A valine at the very end of the target chain forms part of this site, along with arginine-bearing strands and aspartate-rich loops. The target is the Immunity MXAN-0049 protein domain-containing protein of Teredinibacter sp. KSP-S5-2.

Target sequence, possibly one domain: MKYWVIFACSASDAARLAFIPKAGPKAYKYDKGIPLIDACPAQEDMTMSYDSDYPDGIKLYDIAYCIDGVIVANKKVKECLDNLGETNVEYLPVTLLNHKKDVSSTEYFILNPLGGEDIIDMDKSEYRMSALNETQIARVKHLVVNQNGVSESAKFFRAKNKGDSYFVSDEVKIAFEEAGVSGYELFEAEGWDGLNV

Starting minibinder, 79 residues: MAIDIEDLIKSALGNLMYIEQHFELFKDFVKLLQSGNPEVKKKLLKRIRKELPKEAYRIVKRFARLLEEHDEFIEKEEE

Co-folded model of the target and the binder:
Amino acid sequence: MKYWVIFACSASDAARLAFIPKAGPKAYKYDKGIPLIDACPAQEDMTMSYDSDYPDGIKLYDIAYCIDGVIVANKKVKECLDNLGETNVEYLPVTLLNHKKDVSSTEYFILNPLGGEDIIDMDKSEYRMSALNETQIARVKHLVVNQNGVSESAKFFRAKNKGDSYFVSDEVKIAFEEAGVSGYELFEAEGWDGLNV
Amino acid sequence: MAIDIEDLIKSALGNLMYIEQHFELFKDFVKLLQSGNPEVKKKLLKRIRKELPKEAYRIVKRFARLLEEHDEFIEKEEE
């Protein structure tokens, strides 16, 4: 199975989101693969503002860039994943606020893949571990995929030992292309050098 | 939601780990610039020029948020 690293891209016209909601879970919790839905307040309080440093960025892409690096995506993306049978992702509803602080959308979610897949072959990959958290990789230099460490049902997931890195199956790549999903880039997971460009 | 001391400490650790990731990348970047292969250097510099300003911006913005959380914690303790 081919896997892809996924990143939100930030086109010059894109609405770029600032931070995760202040009233919700703190940012450090979003890369742990732990359930967060019950810690979230009501959607109207789960607000995410457009980044005021980019006042010309007003276009909402299906997948929106966020400074905190979480994946924020709309209902179209959720429906693609649901149709593929993805059941291990929490969708945390958010309210987007434009530059005027008016509600621009209530159809977006922070995607929280639960747990994590053992996608990185630690014997064959090139990496450096975090000095601050010995269970987490600080830097991937060359990723070798561990096929046996990825669940057959995994569609949209994080790496167990690099929880801030998001991956999709080839099925998801095809589904996003067919649905015309916007706002993301993919890099083949095999051989990935840790850069988002 | 109010900041408590555990959340403040864990938020600071998360930001430090984010900075750590970029420091590790910077070390690899320096090593590659010291290589003798000009085509590898050229391709790497093109990618880094595209990526580095974005990541530097994110680091600064995340650190600014951490300072704001610290100020909020101090204000709450003074109440």

All structures and binding outcomes here are computed, not measured. Each design makes one or more replacements in the incumbent, the best binder so far, and is compared with it.

## Design 1

Q: Does M17D give the target a stronger partner than the incumbent?

A: No, a far weaker one is predicted. M17 rests against target L132, N133 and Q136, whereas the aspartate design has no reliable pose. A short, charged side chain probably cannot replace methionine's nonpolar contact.

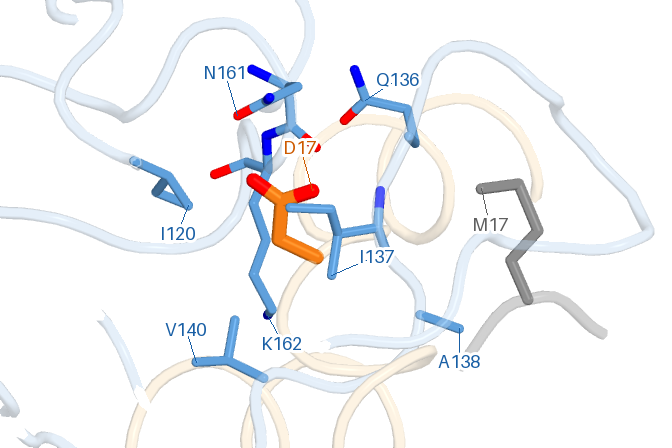
M17D overlaid on the earlier pose near target Q136, I137 and A138, with the old side chain gray, the new one orange and target residues blue. Each close-up shows one of several predicted models, with close polar atoms joined by dashes; the text counts only contacts that most of the models share.

## Design 2

Q: Does E55N reduce affinity for the target?

A: No, predicted affinity stays about the same. Neither side chain makes steady target contact, and the incumbent stays.

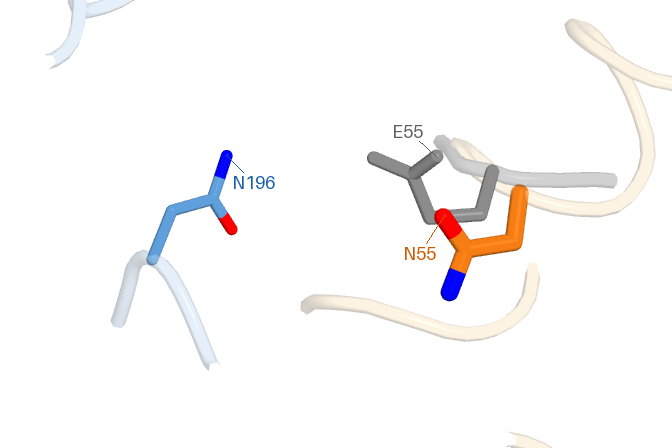
E55N near target N196.

## Design 3

Q: Do D28P, Y57V and R65I compromise binding?

A: Yes, modelled binding is severely compromised, and the pose becomes uncertain. In the incumbent, D28 pairs with target R128 and R139, Y57 hydrogen-bonds to target D51 and D53, and R65 pairs with target D68. None of the new side chains can make those bonds, though the blame cannot be apportioned.

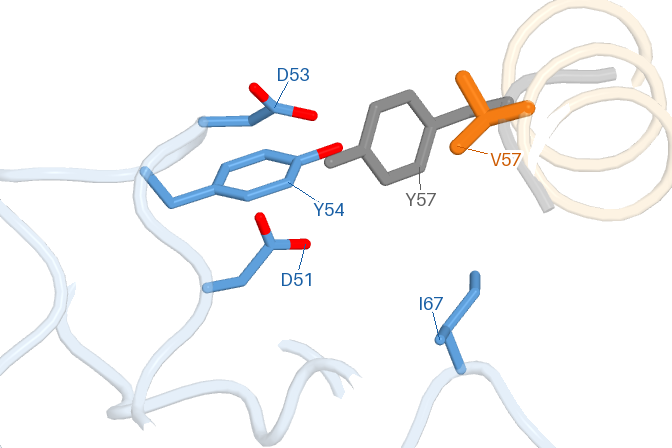
Y57V near target D51, D53, Y54 and I67.

## Design 4

Q: Is the binder improved by L13P, E68F and E72N?

A: It appears not; predicted binding worsens greatly, with no dependable pose. L13 has no steady target contact, but proline may disrupt its helix. The other replacements remove negative charge near target K22, E72's salt-bridge partner.

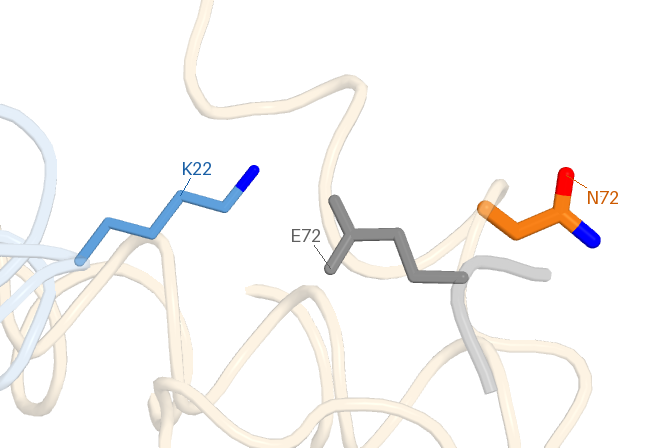
E72N overlaid on the earlier pose near target K22.

## Design 5

Q: Were the binder to carry E20T, how would it fare?

A: Likely far worse than the incumbent. E20 hydrogen-bonds to target S130 and the backbone of target A131. Threonine is probably too short to do both, and this design cannot be placed with confidence.

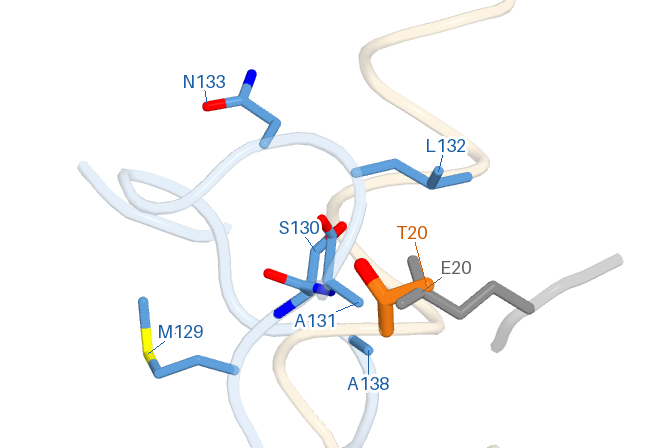
E20T overlaid on the earlier pose near target S130 and A131.

## Design 6

Q: In which direction does M17T shift affinity?

A: Downward; predicted affinity drops, though less than with aspartate. The pose is again uncertain. Threonine avoids the charge but presumably lacks methionine's reach toward target L132.

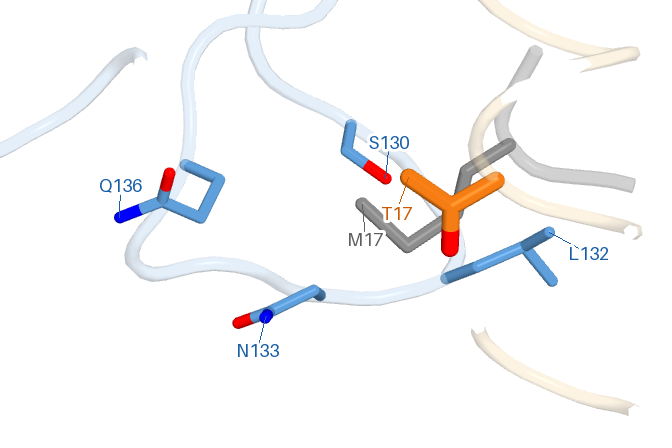
M17T near target L132, N133 and Q136.

## Design 7

Q: Do D28N, E51A and R65Q give the target a stronger partner?

A: No, a much weaker one is expected, and no clear pose emerges. Neutral amides cannot reproduce the salt bridges of binder D28 and R65, and alanine may fall short of target V197, which E51 touches. Any of these could matter.

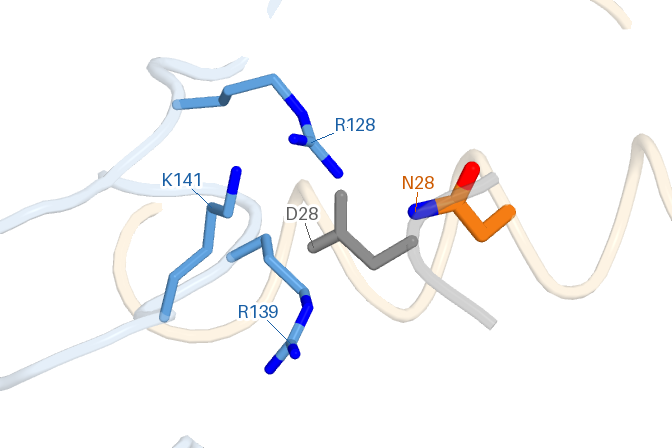
D28N overlaid on the earlier pose near target R128, R139 and K141.

## Design 8

Q: Do L13S, E20M and Q21N reduce affinity?

A: Yes, predicted affinity falls sharply, and the binder's placement is unresolved. Methionine has length but lacks the carboxylate that bonds to target S130 and A131. Losing L13, or shortening Q21 beside target A138, may also contribute.

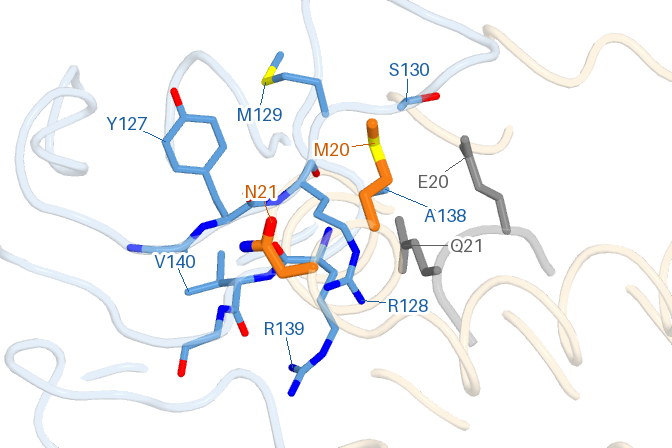
E20M and Q21N overlaid on the earlier pose near target S130, A138 and R139.

## Design 9

Q: Does L44Q compromise binding?

A: It doesn't; it greatly strengthens predicted binding, and this design becomes the incumbent. L44 grazes target L195, while Q44 lightly brushes target D193, L195 and V197. A polar side chain may suit this acidic neighborhood better, but such faint contacts do not explain so large a gain.

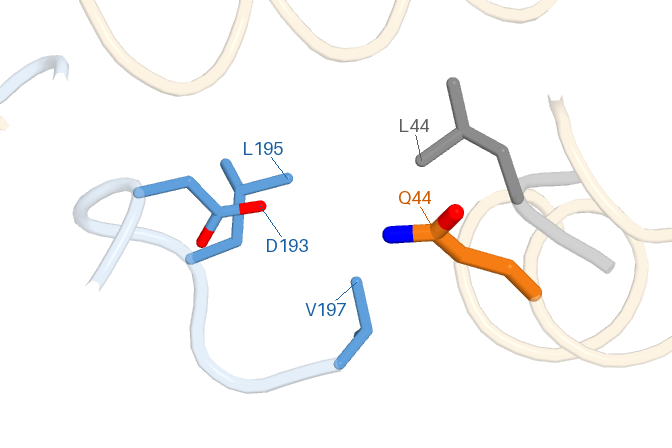
L44Q near target D193, L195 and V197, with the old binder overlaid on the new pose.

## Design 10

Q: Is the binder improved by F29V, R65K and E68N?

A: It appears not; computed binding is far worse, with no trustworthy pose. In the incumbent, F29 leans on target L195, R65 meets target F19 and D68, and E68 skims target K22. Smaller side chains may loosen any of these contacts.

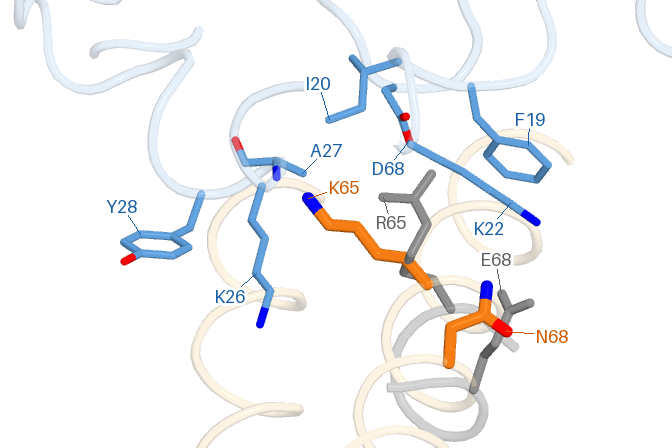
R65K and E68N overlaid on the earlier pose near target F19, K22 and D68.

## Design 11

Q: Were the binder to carry N15I, how would it fare?

A: Likely on par with the incumbent, which stays. Polar or nonpolar, this first-helix position has no lasting target contact.

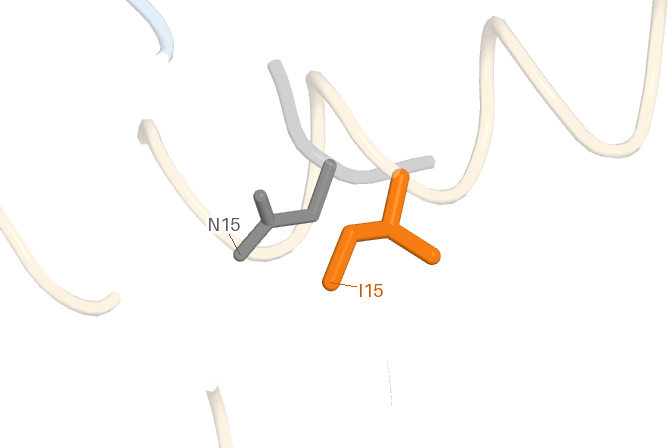
N15I, with no target residue close enough to draw.

## Design 12

Q: In which direction does E20L shift affinity?

A: Downward; predicted affinity drops steeply, leaving the pose in doubt. Together with the threonine and methionine designs, this suggests that the target's S130 loop needs both reach and hydrogen bonding.

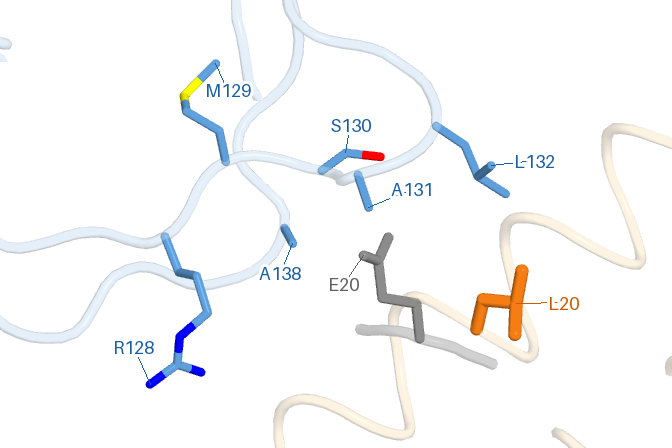
E20L near target S130, A131 and L132.

## Design 13

Q: Do G14L, L25T and Y57I give the target a stronger partner?

A: No, a roughly equivalent one is predicted, so the incumbent stays. I57 loses tyrosine's hydrogen bonds to target D51 and D53, and T25 only grazes target L195. Meanwhile L14 settles against target A27 and Y28, and binder E24 and R47 gain contacts. Gains and losses may cancel.

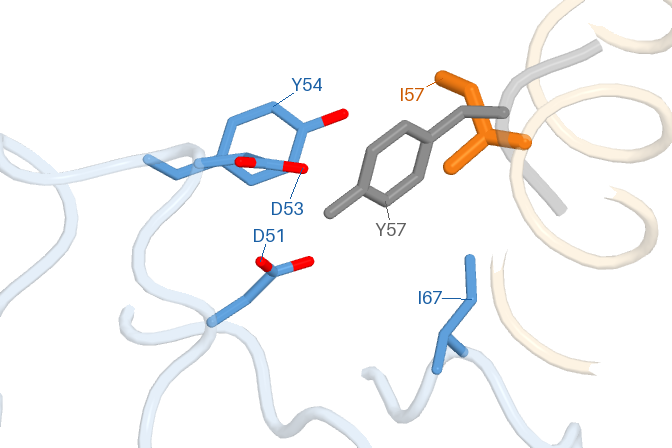
Y57I near target D51, D53, Y54 and I67.

## Design 14

Q: Do E24Q, E51M and R65K reduce affinity?

A: Yes, they reduce modelled affinity. Q24 trades a salt bridge with target R128 for hydrogen bonds, M51 adds contact with target L195, and K65 keeps arginine's partners. Binder D28 also loses a salt bridge to target K141. Weaker charge pairing is a plausible cause, but no replacement is isolated.

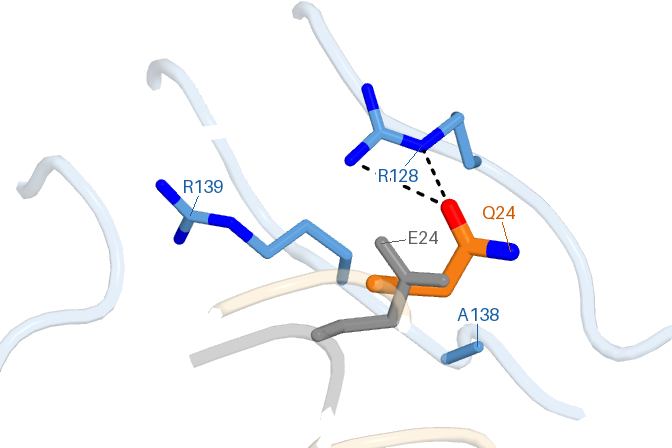
E24Q near target R128, A138 and R139.

## Design 15

Q: Does Y57I alone compromise binding?

A: Yes, predicted binding is compromised. Isoleucine loses the hydrogen bonds to target D51 and D53 and scarcely reaches target Y54 and I67. A new salt bridge from binder K61 to target D51 apparently cannot compensate. In design 13, then, the accompanying replacements probably offset this cost.

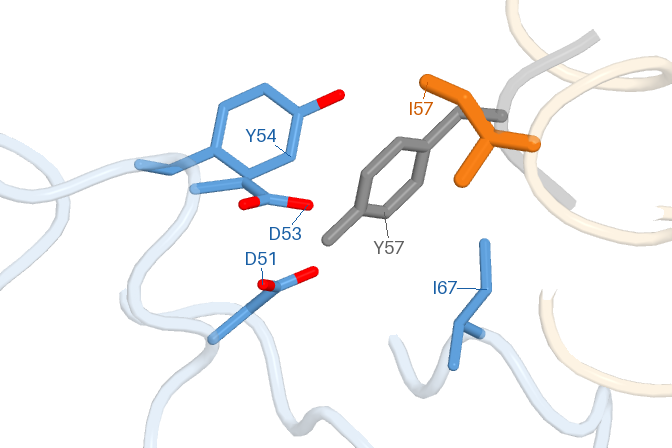
Y57I near target D51, D53, Y54 and I67.

## Design 16

Q: Is the binder improved by R65N?

A: It appears not; computed binding worsens. N65 still touches target F19, and binder K61 gains a salt bridge to target D51. The likely cost is arginine's lost bridge to target D68.

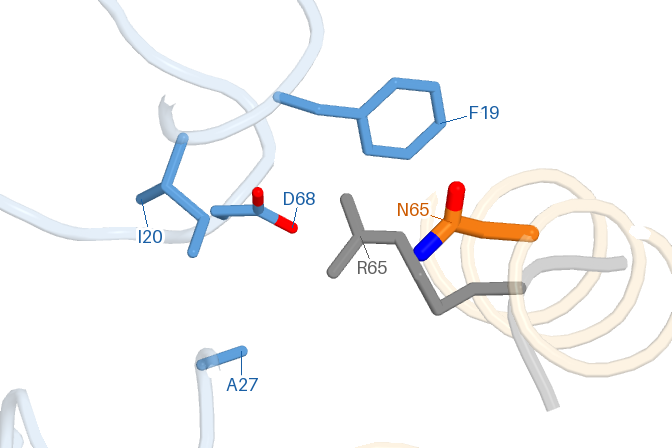
R65N near target F19 and D68.

## Design 17

Q: Were the binder to carry Q44H, A64E and E69D, how would it fare?

A: Likely better, and this design becomes the incumbent. Where Q44 and E69 make only glancing contact, H44 hydrogen-bonds to target D193 and D69 forms a salt bridge with target K26. E64 just reaches target F19, and binder R47 and E51 gain hydrogen bonds to the backbone of the target's tail. No single replacement can take the credit.

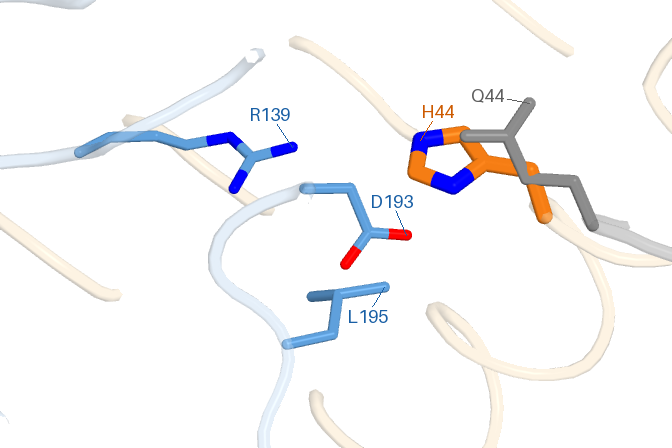
Q44H near target R139, D193 and L195, with the old binder overlaid on the new pose.

## Design 18

Q: In which direction do E20T, E24D and L25A shift affinity?

A: Downward; predicted affinity drops greatly. T20 loses the hydrogen bonds to target S130 and A131, D24 keeps only the salt bridge to target R128, and A25 lets go of target L195. Contacts gained elsewhere apparently cannot make up for the shorter side chains.

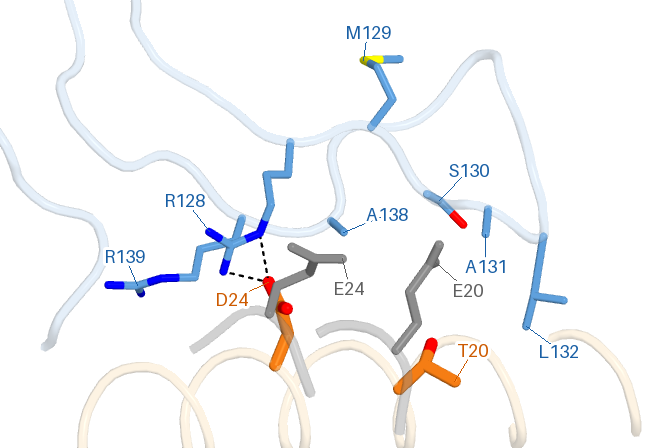
E20T and E24D near target R128, S130, A131 and R139.

## What this target wants

Design 17 is the best overall. It differs from the start by L44H, A64E and E69D and is predicted to bind far better.

Its sequence: MAIDIEDLIKSALGNLMYIEQHFELFKDFVKLLQSGNPEVKKKHLKRIRKELPKEAYRIVKRFERLLEDHDEFIEKEEE

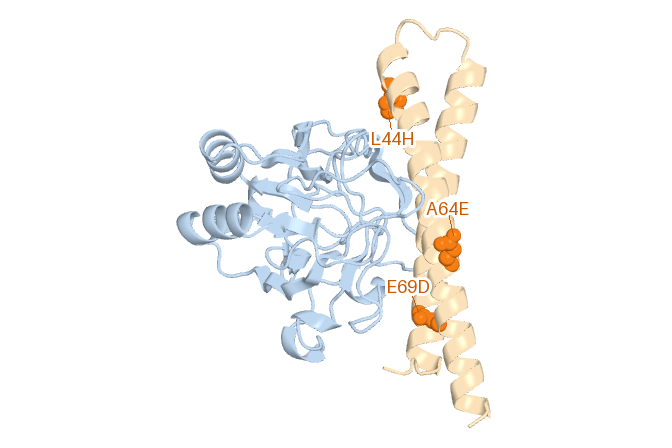
The final complex, with the target pale blue, the binder pale orange and side chains that differ from the start as orange spheres.

On the binder's first helix, the predictions favor a long nonpolar side chain at 17 against target L132, and glutamate at 20 to bond with target S130 and A131. Acids at 24 and 28 seem to suit target R128 and R139, though that evidence comes from combined replacements.

On the second helix, they favor glutamine or histidine at 44 near target D193, tyrosine at 57 beside target D51 and D53, and arginine at 65 against target F19. In the final model, R65 bonds to the backbone of target I20 instead of pairing with target D68. Binder R47 holds the target's tail, while acids at 68, 69 and 72 meet target K22 and K26.

The replacements tried at binder positions 15 and 55 make little difference. The predictions argue against shortening 17, 20, 57 or 65 and, more tentatively, against neutralizing salt bridges or putting proline in the first helix.